The target was a cupin domain-containing protein from Bacteroides fragilis.

Target sequence: MHNIIRELSEITAMPTVHGIGLKRVLLYSNETVSAITQIAVTQLRSGESVEMHIHKTMDEHYIFLEGEAIMFLNDEKHICKNGTYILVCSGTEHSLEALTDIKFITIGVAY

Starting nanobody, numbered sequentially along the chain: QVQLQESGGGLVQAGGSLRLSCAASGRTSSIVLWGWFRKAPGKEREFVAAIILSDKKIYYADSVKGRFAFSRDNAKNTVYLQMNSLKPEDTAVYYCVAVIDDGHDDDGGYEIYYWGQGTQVTVSS

A model of the two together, with the target as the first chain:
Amino acid sequence: MHNIIRELSEITAMPTVHGIGLKRVLLYSNETVSAITQIAVTQLRSGESVEMHIHKTMDEHYIFLEGEAIMFLNDEKHICKNGTYILVCSGTEHSLEALTDIKFITIGVAY
Amino acid sequence: QVQLQESGGGLVQAGGSLRLSCAASGRTSSIVLWGWFRKAPGKEREFVAAIILSDKKIYYADSVKGRFAFSRDNAKNTVYLQMNSLKPEDTAVYYCVAVIDDGHDDDGGYEIYYWGQGTQVTVSS
Repeated sequence: MHNIIRELSEITAMPTVHGIGLKRVLLYSNETVSAITQIAVTQLRSGESVEMHIHKTMDEHYIFLEGEAIMFLNDEKHICKNGTYILVCSGTEHSLEALTDIKFITIGVAY
Repeated sequence: QVQLQESGGGLVQAGGSLRLSCAASGRTSSIVLWGWFRKAPGKEREFVAAIILSDKKIYYADSVKGRFAFSRDNAKNTVYLQMNSLKPEDTAVYYCVAVIDDGHDDDGGYEIYYWGQGTQVTVSS
């Protein structure tokens, strides 16, 4: 294992697997021996949304950096803004709707 | 698991063309993103082009748009990258990548990235 140093500004954005938004991957699962599946910074434009979905084998950590969004956790509606942290536990249905342009970090951790 | 087998790299003069191929085997029905990245010396891996299977749209990095063409042959489980109007700055190791949603019997999982061994593309002036 080697130390990794990366500059977010030098990472080329790629599409997300949902087809909505752009992400910059800071750490891929094969670059660590820990249970982290990915660390990425994702951007959505105002009005974009990620449809309801579920992960049964990992937790997701969301750290919101810019803008405002609504996250649904199962039936619960939560406002996300600069500094909001959300742990989406495995088995939780969740969706995300951008109210403004937003930027957030995601960290996936498998169990 | 998915195995990726790349081919088509080589040395070409500026303005020339190359076609890269990547054949997949294994659990190919679980692929959610399939495409190409490249790594030049001193730079991070750079997204080049991919298909997103949920919307079936093909996405390109701005640096290659209009010059590179991505295609897929479902019967052969193969994707291609036709690289035209090649420039010296396109010199890199090109990697095929497949992203799998690794759910088990109950729906849902996390993204696993499978990378090919890479193929060298060198564009001389």

All structures and binding changes described here were predicted by computer, and none was measured in the lab.

Predicted binding after Y59→W/V99→W/D102→Q/D106→E was sharply reduced. In the starting nanobody, Y59 in CDR2 rested on the target's P15 and hydrogen-bonded to its G19 backbone. In CDR3, D106 lay against the target's K56, V99 grazed its V17, and D102 had no regular partner. The variant could not be placed reliably on the target, so the cause remained open, and the starting design stayed as the parent sequence.

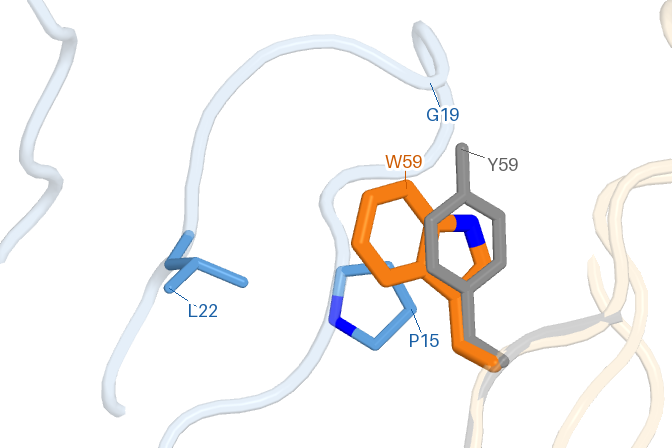
Y59→W near the target's P15, G19 and L22, with the variant laid onto the earlier pose, the old side chain gray, the new one orange and target residues blue. Each close-up shows one of several predicted models, with close polar atoms joined by dashes; the description keeps to bonds found in a majority of the models.

Relative to the parent sequence, I112→L made the modelled interaction neither stronger nor weaker. Both isomers only brushed the target's S29, suggesting that this CDR3 side chain was too peripheral for its branching to matter. The binder's L33 picked up a contact with the target's M14 to no evident benefit, and the substitution was not kept.

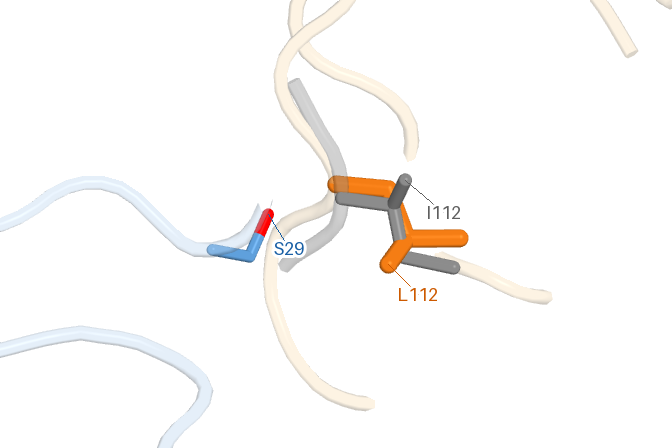
I112→L beside the target's S29.

Our model estimated that I52→V boosted binding. Valine, one carbon smaller, preserved this CDR2 position's packing against the target's P15 and V17. The binder's L33 again reached the target's M14, but that alone had not helped the previous variant. A smaller side chain may simply have let the hydrophobic surfaces settle together more comfortably. This variant became the parent sequence.

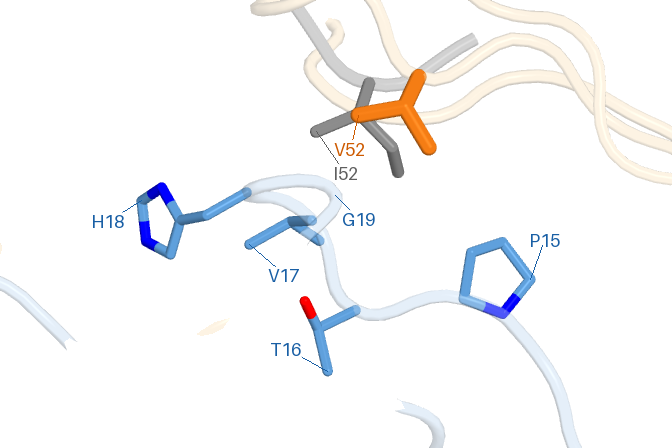
I52→V against the target loop from P15 to G19.

There was reason to expect that L33→M/S54→F/Y113→F left binding about the same. In CDR1, the flexible M33 added the target's P15 and T16 to leucine's partners, M14 and V17. In CDR2, F54 traded serine's hydrogen bond to the target's V17 backbone for packing on H18. In CDR3, F113 covered the target's M14 and Y28 just as tyrosine had. The broader contact brought no net gain, and the parent sequence stood.

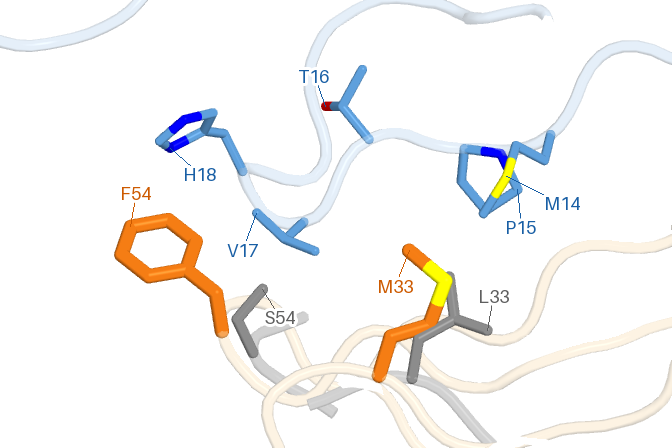
L33→M/S54→F along the target's M14 to H18.

L33→F/E111→F/Y113→F was worth a look, because it impaired predicted binding. F33 added the target's P15 and F113 kept its partners. However, E111 in CDR3 had formed a salt bridge with the target's K23 and a hydrogen bond with Q38, and phenylalanine retained only the packing on V17. The binder's framework R45 also lost the target's Y28 and E31, though it escaped a like-charge approach to R6. The missing polar bonds were a plausible cause, and the variant was dropped.

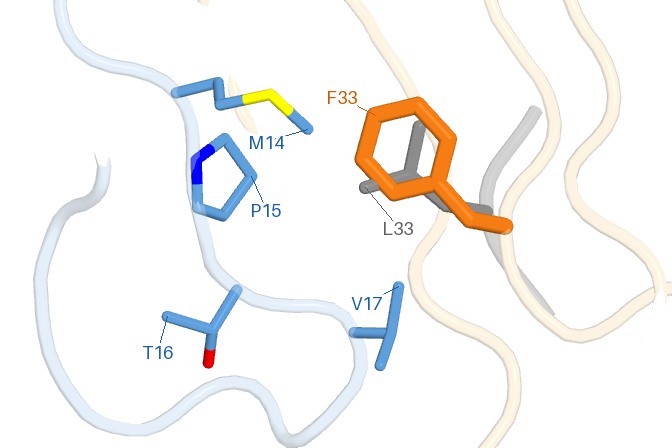
L33→F beside the target's M14, P15, T16 and V17.

Modelled binding after V52→L/S54→Y/Y59→R/D107→E was reduced. L52 slipped off the target's P15 and V17, and R59 left P15, while Y54 replaced a hydrogen bond to V17 with packing. In CDR3, E107 gave up aspartate's contact with the target's I54, and the binder's G109 lost its backbone hydrogen bond to the target's H55. Both CDR2 and CDR3 appeared to have loosened, so no single substitution could be blamed. None was retained.

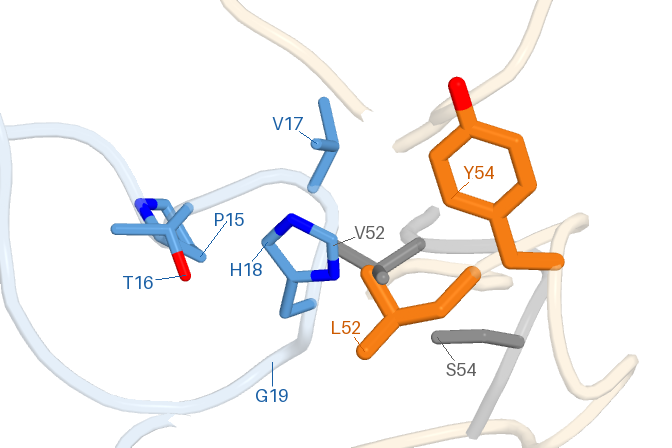
V52→L/S54→Y near the target's P15 to G19.

Relative to the parent sequence, D55→N/I112→V/Y113→F made the predicted interaction stronger. N55 removed a charge from CDR2 but, like aspartate, only skimmed the target's G19. V112 had no lasting contact, and F113 stayed on the target's M14 and Y28. The one addition was a backbone-to-backbone hydrogen bond between the binder's G108 and the target's K56. CDR3 may have been seated better, although the substituted residues' own contacts did not explain the gain. All three were carried forward.

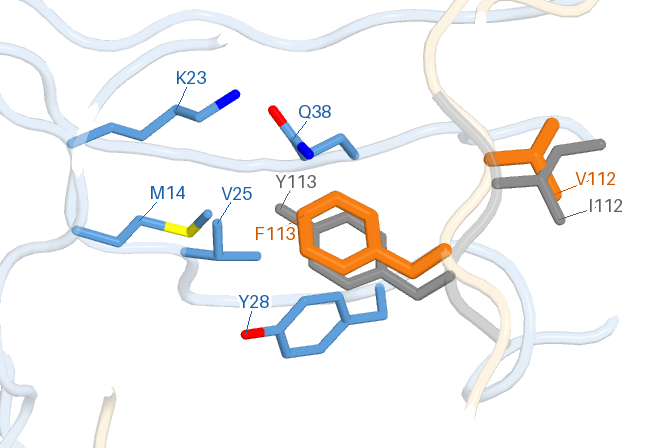
I112→V/Y113→F with target residues including M14, Y28 and Q38.

Our model estimated that V32→I/Y59→N/G109→A/F113→S greatly diminished binding. I32 in CDR1 still met the target's V17, and N59 kept P15 but lost the bond to G19. S113 was too small to cover the target's M14 and Y28. With A109, the binder lost its backbone bonds from positions 109 and 108 to the target's H55 and K56. New hydrogen bonds from its D105 to the target's K56 and T57 evidently could not offset the lost ring and backbone pairing, and the parent sequence was kept.

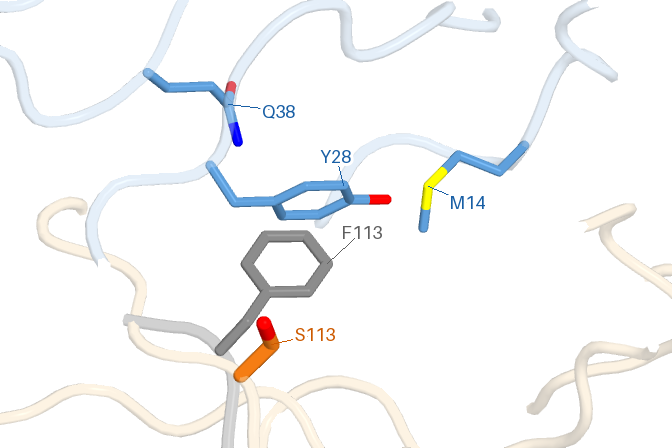
F113→S facing the target's M14, Y28 and Q38.

There was reason to expect that S54→I/D101→L/D102→E/G108→Y strengthened binding. Glycine had offered only a backbone bond to the target's K56. Y108 packed against the target's H18, H53 and H55, hydrogen-bonded to H18 and paired its backbone with the target's I54. The binder's D107 also gained hydrogen bonds to the target's K56 backbone and T57. By contrast, the binder's I54 lost serine's hydrogen bond and, like L101, made only glancing contact, while E102 made none consistently. An aromatic ring among histidines was the likeliest explanation, though it was not tested alone. This variant became the parent sequence.

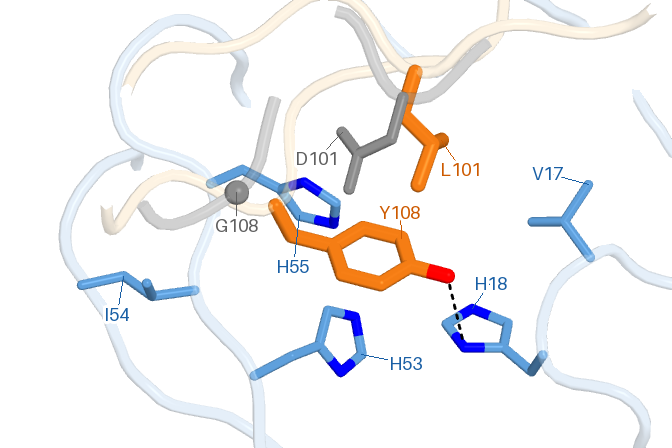
G108→Y/D101→L near the target's V17, H18 and H53 to H55.

Y59→R/D106→G/Y108→K/Y110→E was worth a look, because it weakened binding in the model. R59 stayed on the target's P15, but G106 forfeited a salt bridge with K56, and K108 withdrew almost entirely from the histidines. In CDR3, Y110 had covered the target's T37, M58 and A110, whereas glutamate reached only T37. Flexible, charged side chains were probably poor replacements for two rings, particularly on the largely nonpolar patch beneath Y110. The variant was discarded.

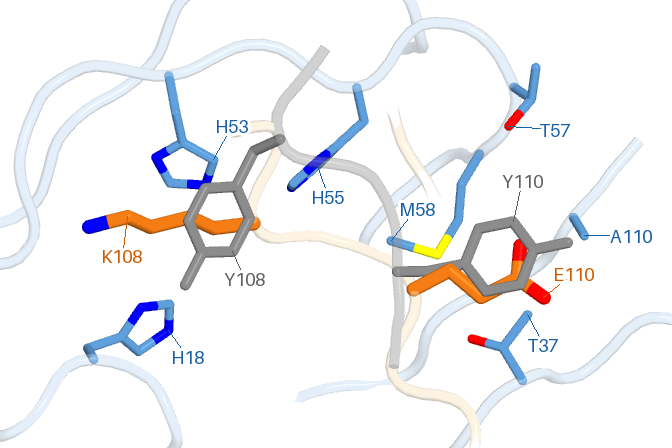
Y108→K/Y110→E near the target's H18, T37, H53, H55 and M58, with the old binder laid onto the new pose.

Predicted binding after L33→F/Y108→Q/G109→K was reduced. F33 kept the target's M14 and P15 but lost V17. Q108 lay against the target's I54 and H55, without tyrosine's hydrogen bonds or its reach to H18 and H53. K109 lost glycine's backbone bond to the target's H55, and the binder's D107 let go of K56 and T57. This stretch of CDR3 seemed to depend on a ring followed by a glycine, and the parent sequence was unchanged.

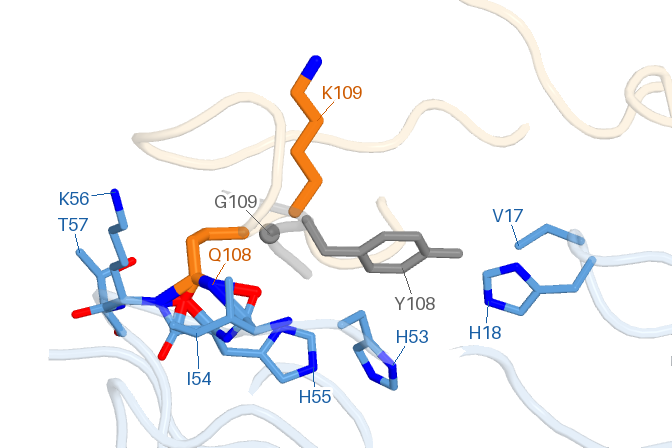
Y108→Q/G109→K beside the target's H18 and H53 to T57.

Relative to the parent sequence, V32→I/L33→M/N55→V/D107→P made the computed interaction weaker. I32 held the target's V17, M33 added T16, and V55 remained marginal. P107 abandoned all of aspartate's contacts with the target's H55, K56 and T57. The binder's D106 and Y108 found new bonds to this loop, but Y108 lost the target's H18, and framework F47 lost A13. Proline, which restricts the backbone and cannot donate a hydrogen bond, may have reshaped CDR3. The variant was set aside.

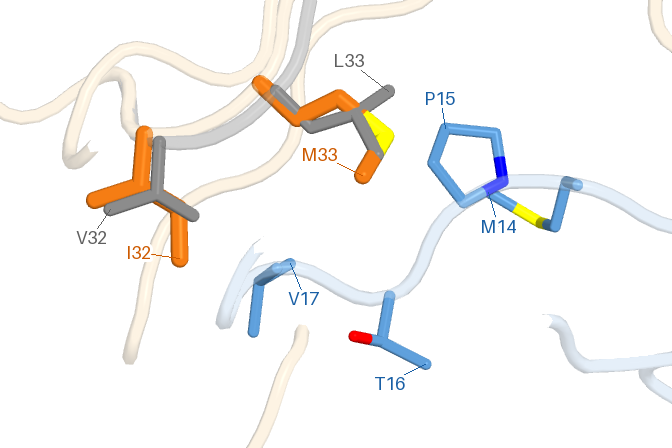
V32→I/L33→M over the target's M14 to V17.

Our model estimated that Y59→W, this time alone, did not appreciably change binding. The larger ring stayed on the target's P15 and extended to L22, while the binder's N55 gained a hydrogen bond to the target's G19 backbone. The position thus had room for tryptophan, which argued against this substitution alone having undone the first variant. Y59 was retained.

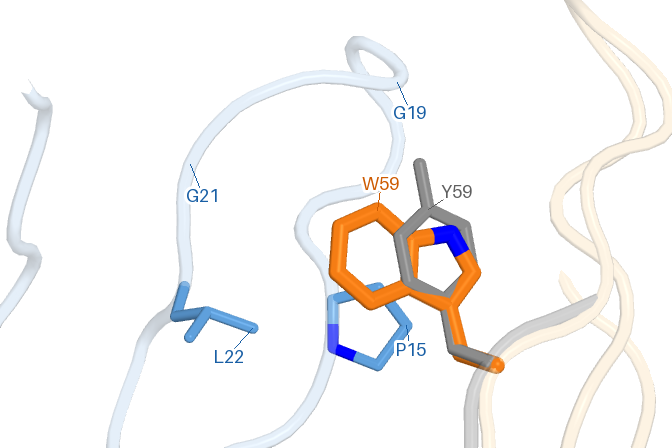
Y59→W near the target's P15, G19, G21 and L22.

There was reason to expect that V32→I/L33→I/V52→R/G109→T made binding much weaker. In the parent sequence, the first three positions together gripped the target's M14, P15 and V17, and G109 bonded to its H55. No dependable pose emerged for the variant, so any explanation was tentative. A long, charged arginine was a poor chemical match for that hydrophobic patch, and a branched threonine may have strained CDR3. The variant was not kept.

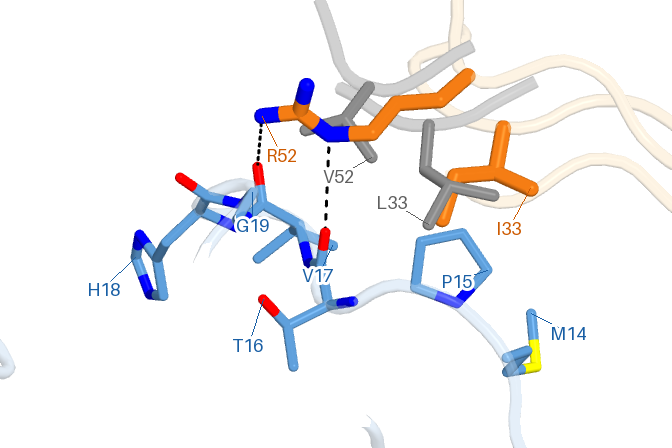
V52→R/L33→I by the target's M14 to G19.

D106→G/Y108→H/Y110→F was worth a look, because it hardly moved predicted binding. H108 preserved the packing on the target's three histidines and the backbone bond to its I54, while F110 still covered T37 and M58. The binder lost the D106 salt bridge, the hydrogen bonds from Y108 and D107 to the target's H18 and T57, and contact with its A110. Since D106→G had also appeared in the weaker variant with K108 and E110, the rings seemed to matter more than the salt bridge. The parent sequence stood.

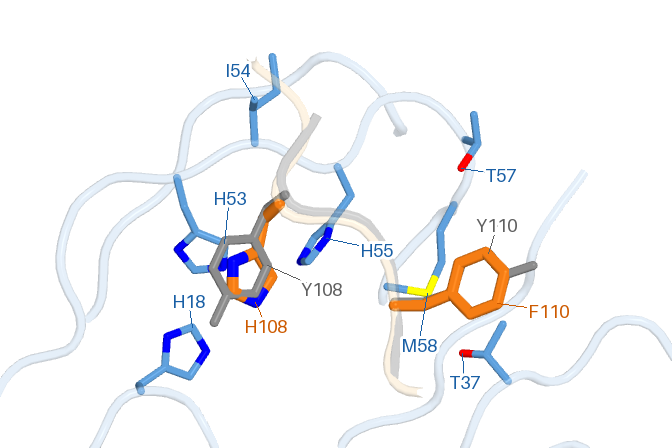
Y108→H/Y110→F near the target's H18, T37, H53, H55 and M58.

Modelled binding after E111→Y was reduced. Tyrosine still packed on the target's V17, but the salt bridge to K23 and the hydrogen bond to Q38 disappeared, as they had with phenylalanine. The binder's D107 also lost its bonds to the target's K56 and T57. This lone substitution suggested that the site called for a carboxylate, which even a hydroxyl-bearing ring could not replace. E111 was kept.

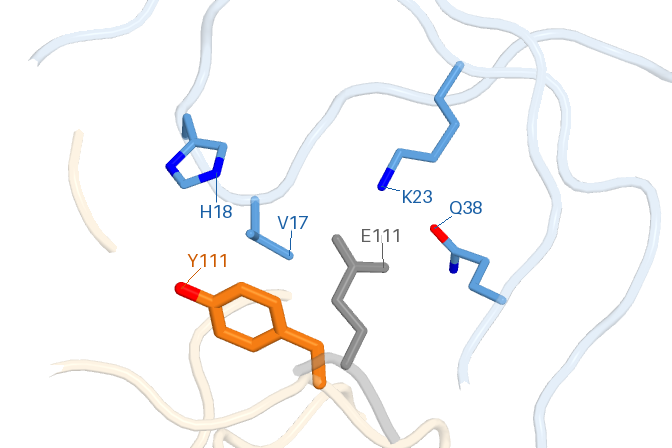
E111→Y near the target's V17, H18, K23 and Q38.

Relative to the parent sequence, V32→A/H104→D/Y110→F/F113→Y left the predicted interaction about as strong. A32 still reached the target's V17, and CDR3 position 104 had no consistent partner before or after. F110 retained all three of tyrosine's partners, suggesting that the hydroxyl was dispensable. Y113 kept the target's M14 and Y28 and added hydrogen bonds to S29 and Q38, while the binder's D107 lost its bond to T57. With no net gain, the variant was not adopted.

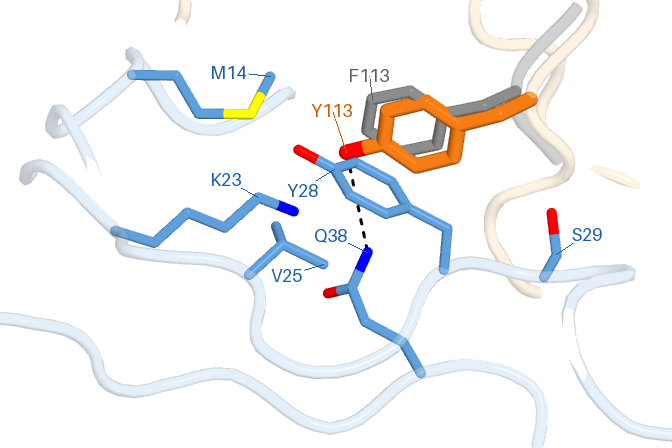
F113→Y with target residues including M14, Y28, S29 and Q38.

The best design carried I52→V/S54→I/D55→N/D101→L/D102→E/G108→Y/I112→V/Y113→F. It had a confidently modelled interface and was predicted to bind far better than the starting nanobody.

Final sequence: QVQLQESGGGLVQAGGSLRLSCAASGRTSSIVLWGWFRKAPGKEREFVAAIVLINKKIYYADSVKGRFAFSRDNAKNTVYLQMNSLKPEDTAVYYCVAVILEGHDDDYGYEVFYWGQGTQVTVSS

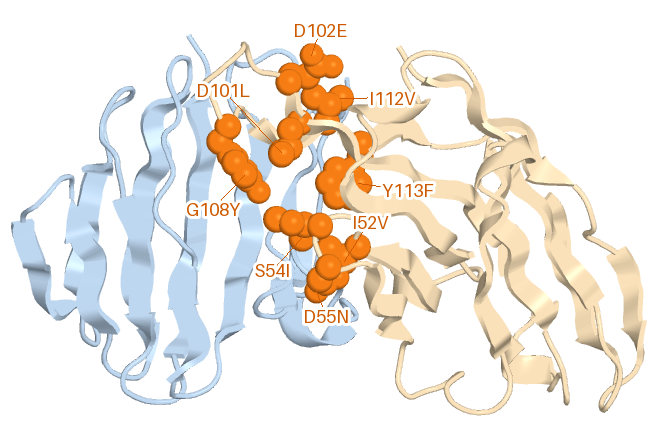
The final complex, with the target pale blue, the binder pale orange and side chains that differ from the start as orange spheres.

Overall, the predictions favored hydrophobic cover for the target's M14, P15 and V17, supplied by the binder's V32, L33, F37, F47, V52 and Y59. Position 52 did best with a compact valine, while 59 accepted either tyrosine or tryptophan. The unaltered framework added salt bridges from E44 and R45 to the target's R6 and E31, and packing from W115 on its Y28.

In CDR3, the predictions favored three rings: tyrosine or histidine at 108 for the target's histidines, tyrosine or phenylalanine at 110 for its T37 and M58, and either of those two at 113 for its M14 and Y28. They also favored E111 opposite the target's K23 and Q38, with D107 and G109 holding its loop around H55. The changes to avoid were aromatics at 111 and, judging from combined substitutions, loss of any of the three rings, a larger or charged residue at 52, proline at 107 and a side chain at 109.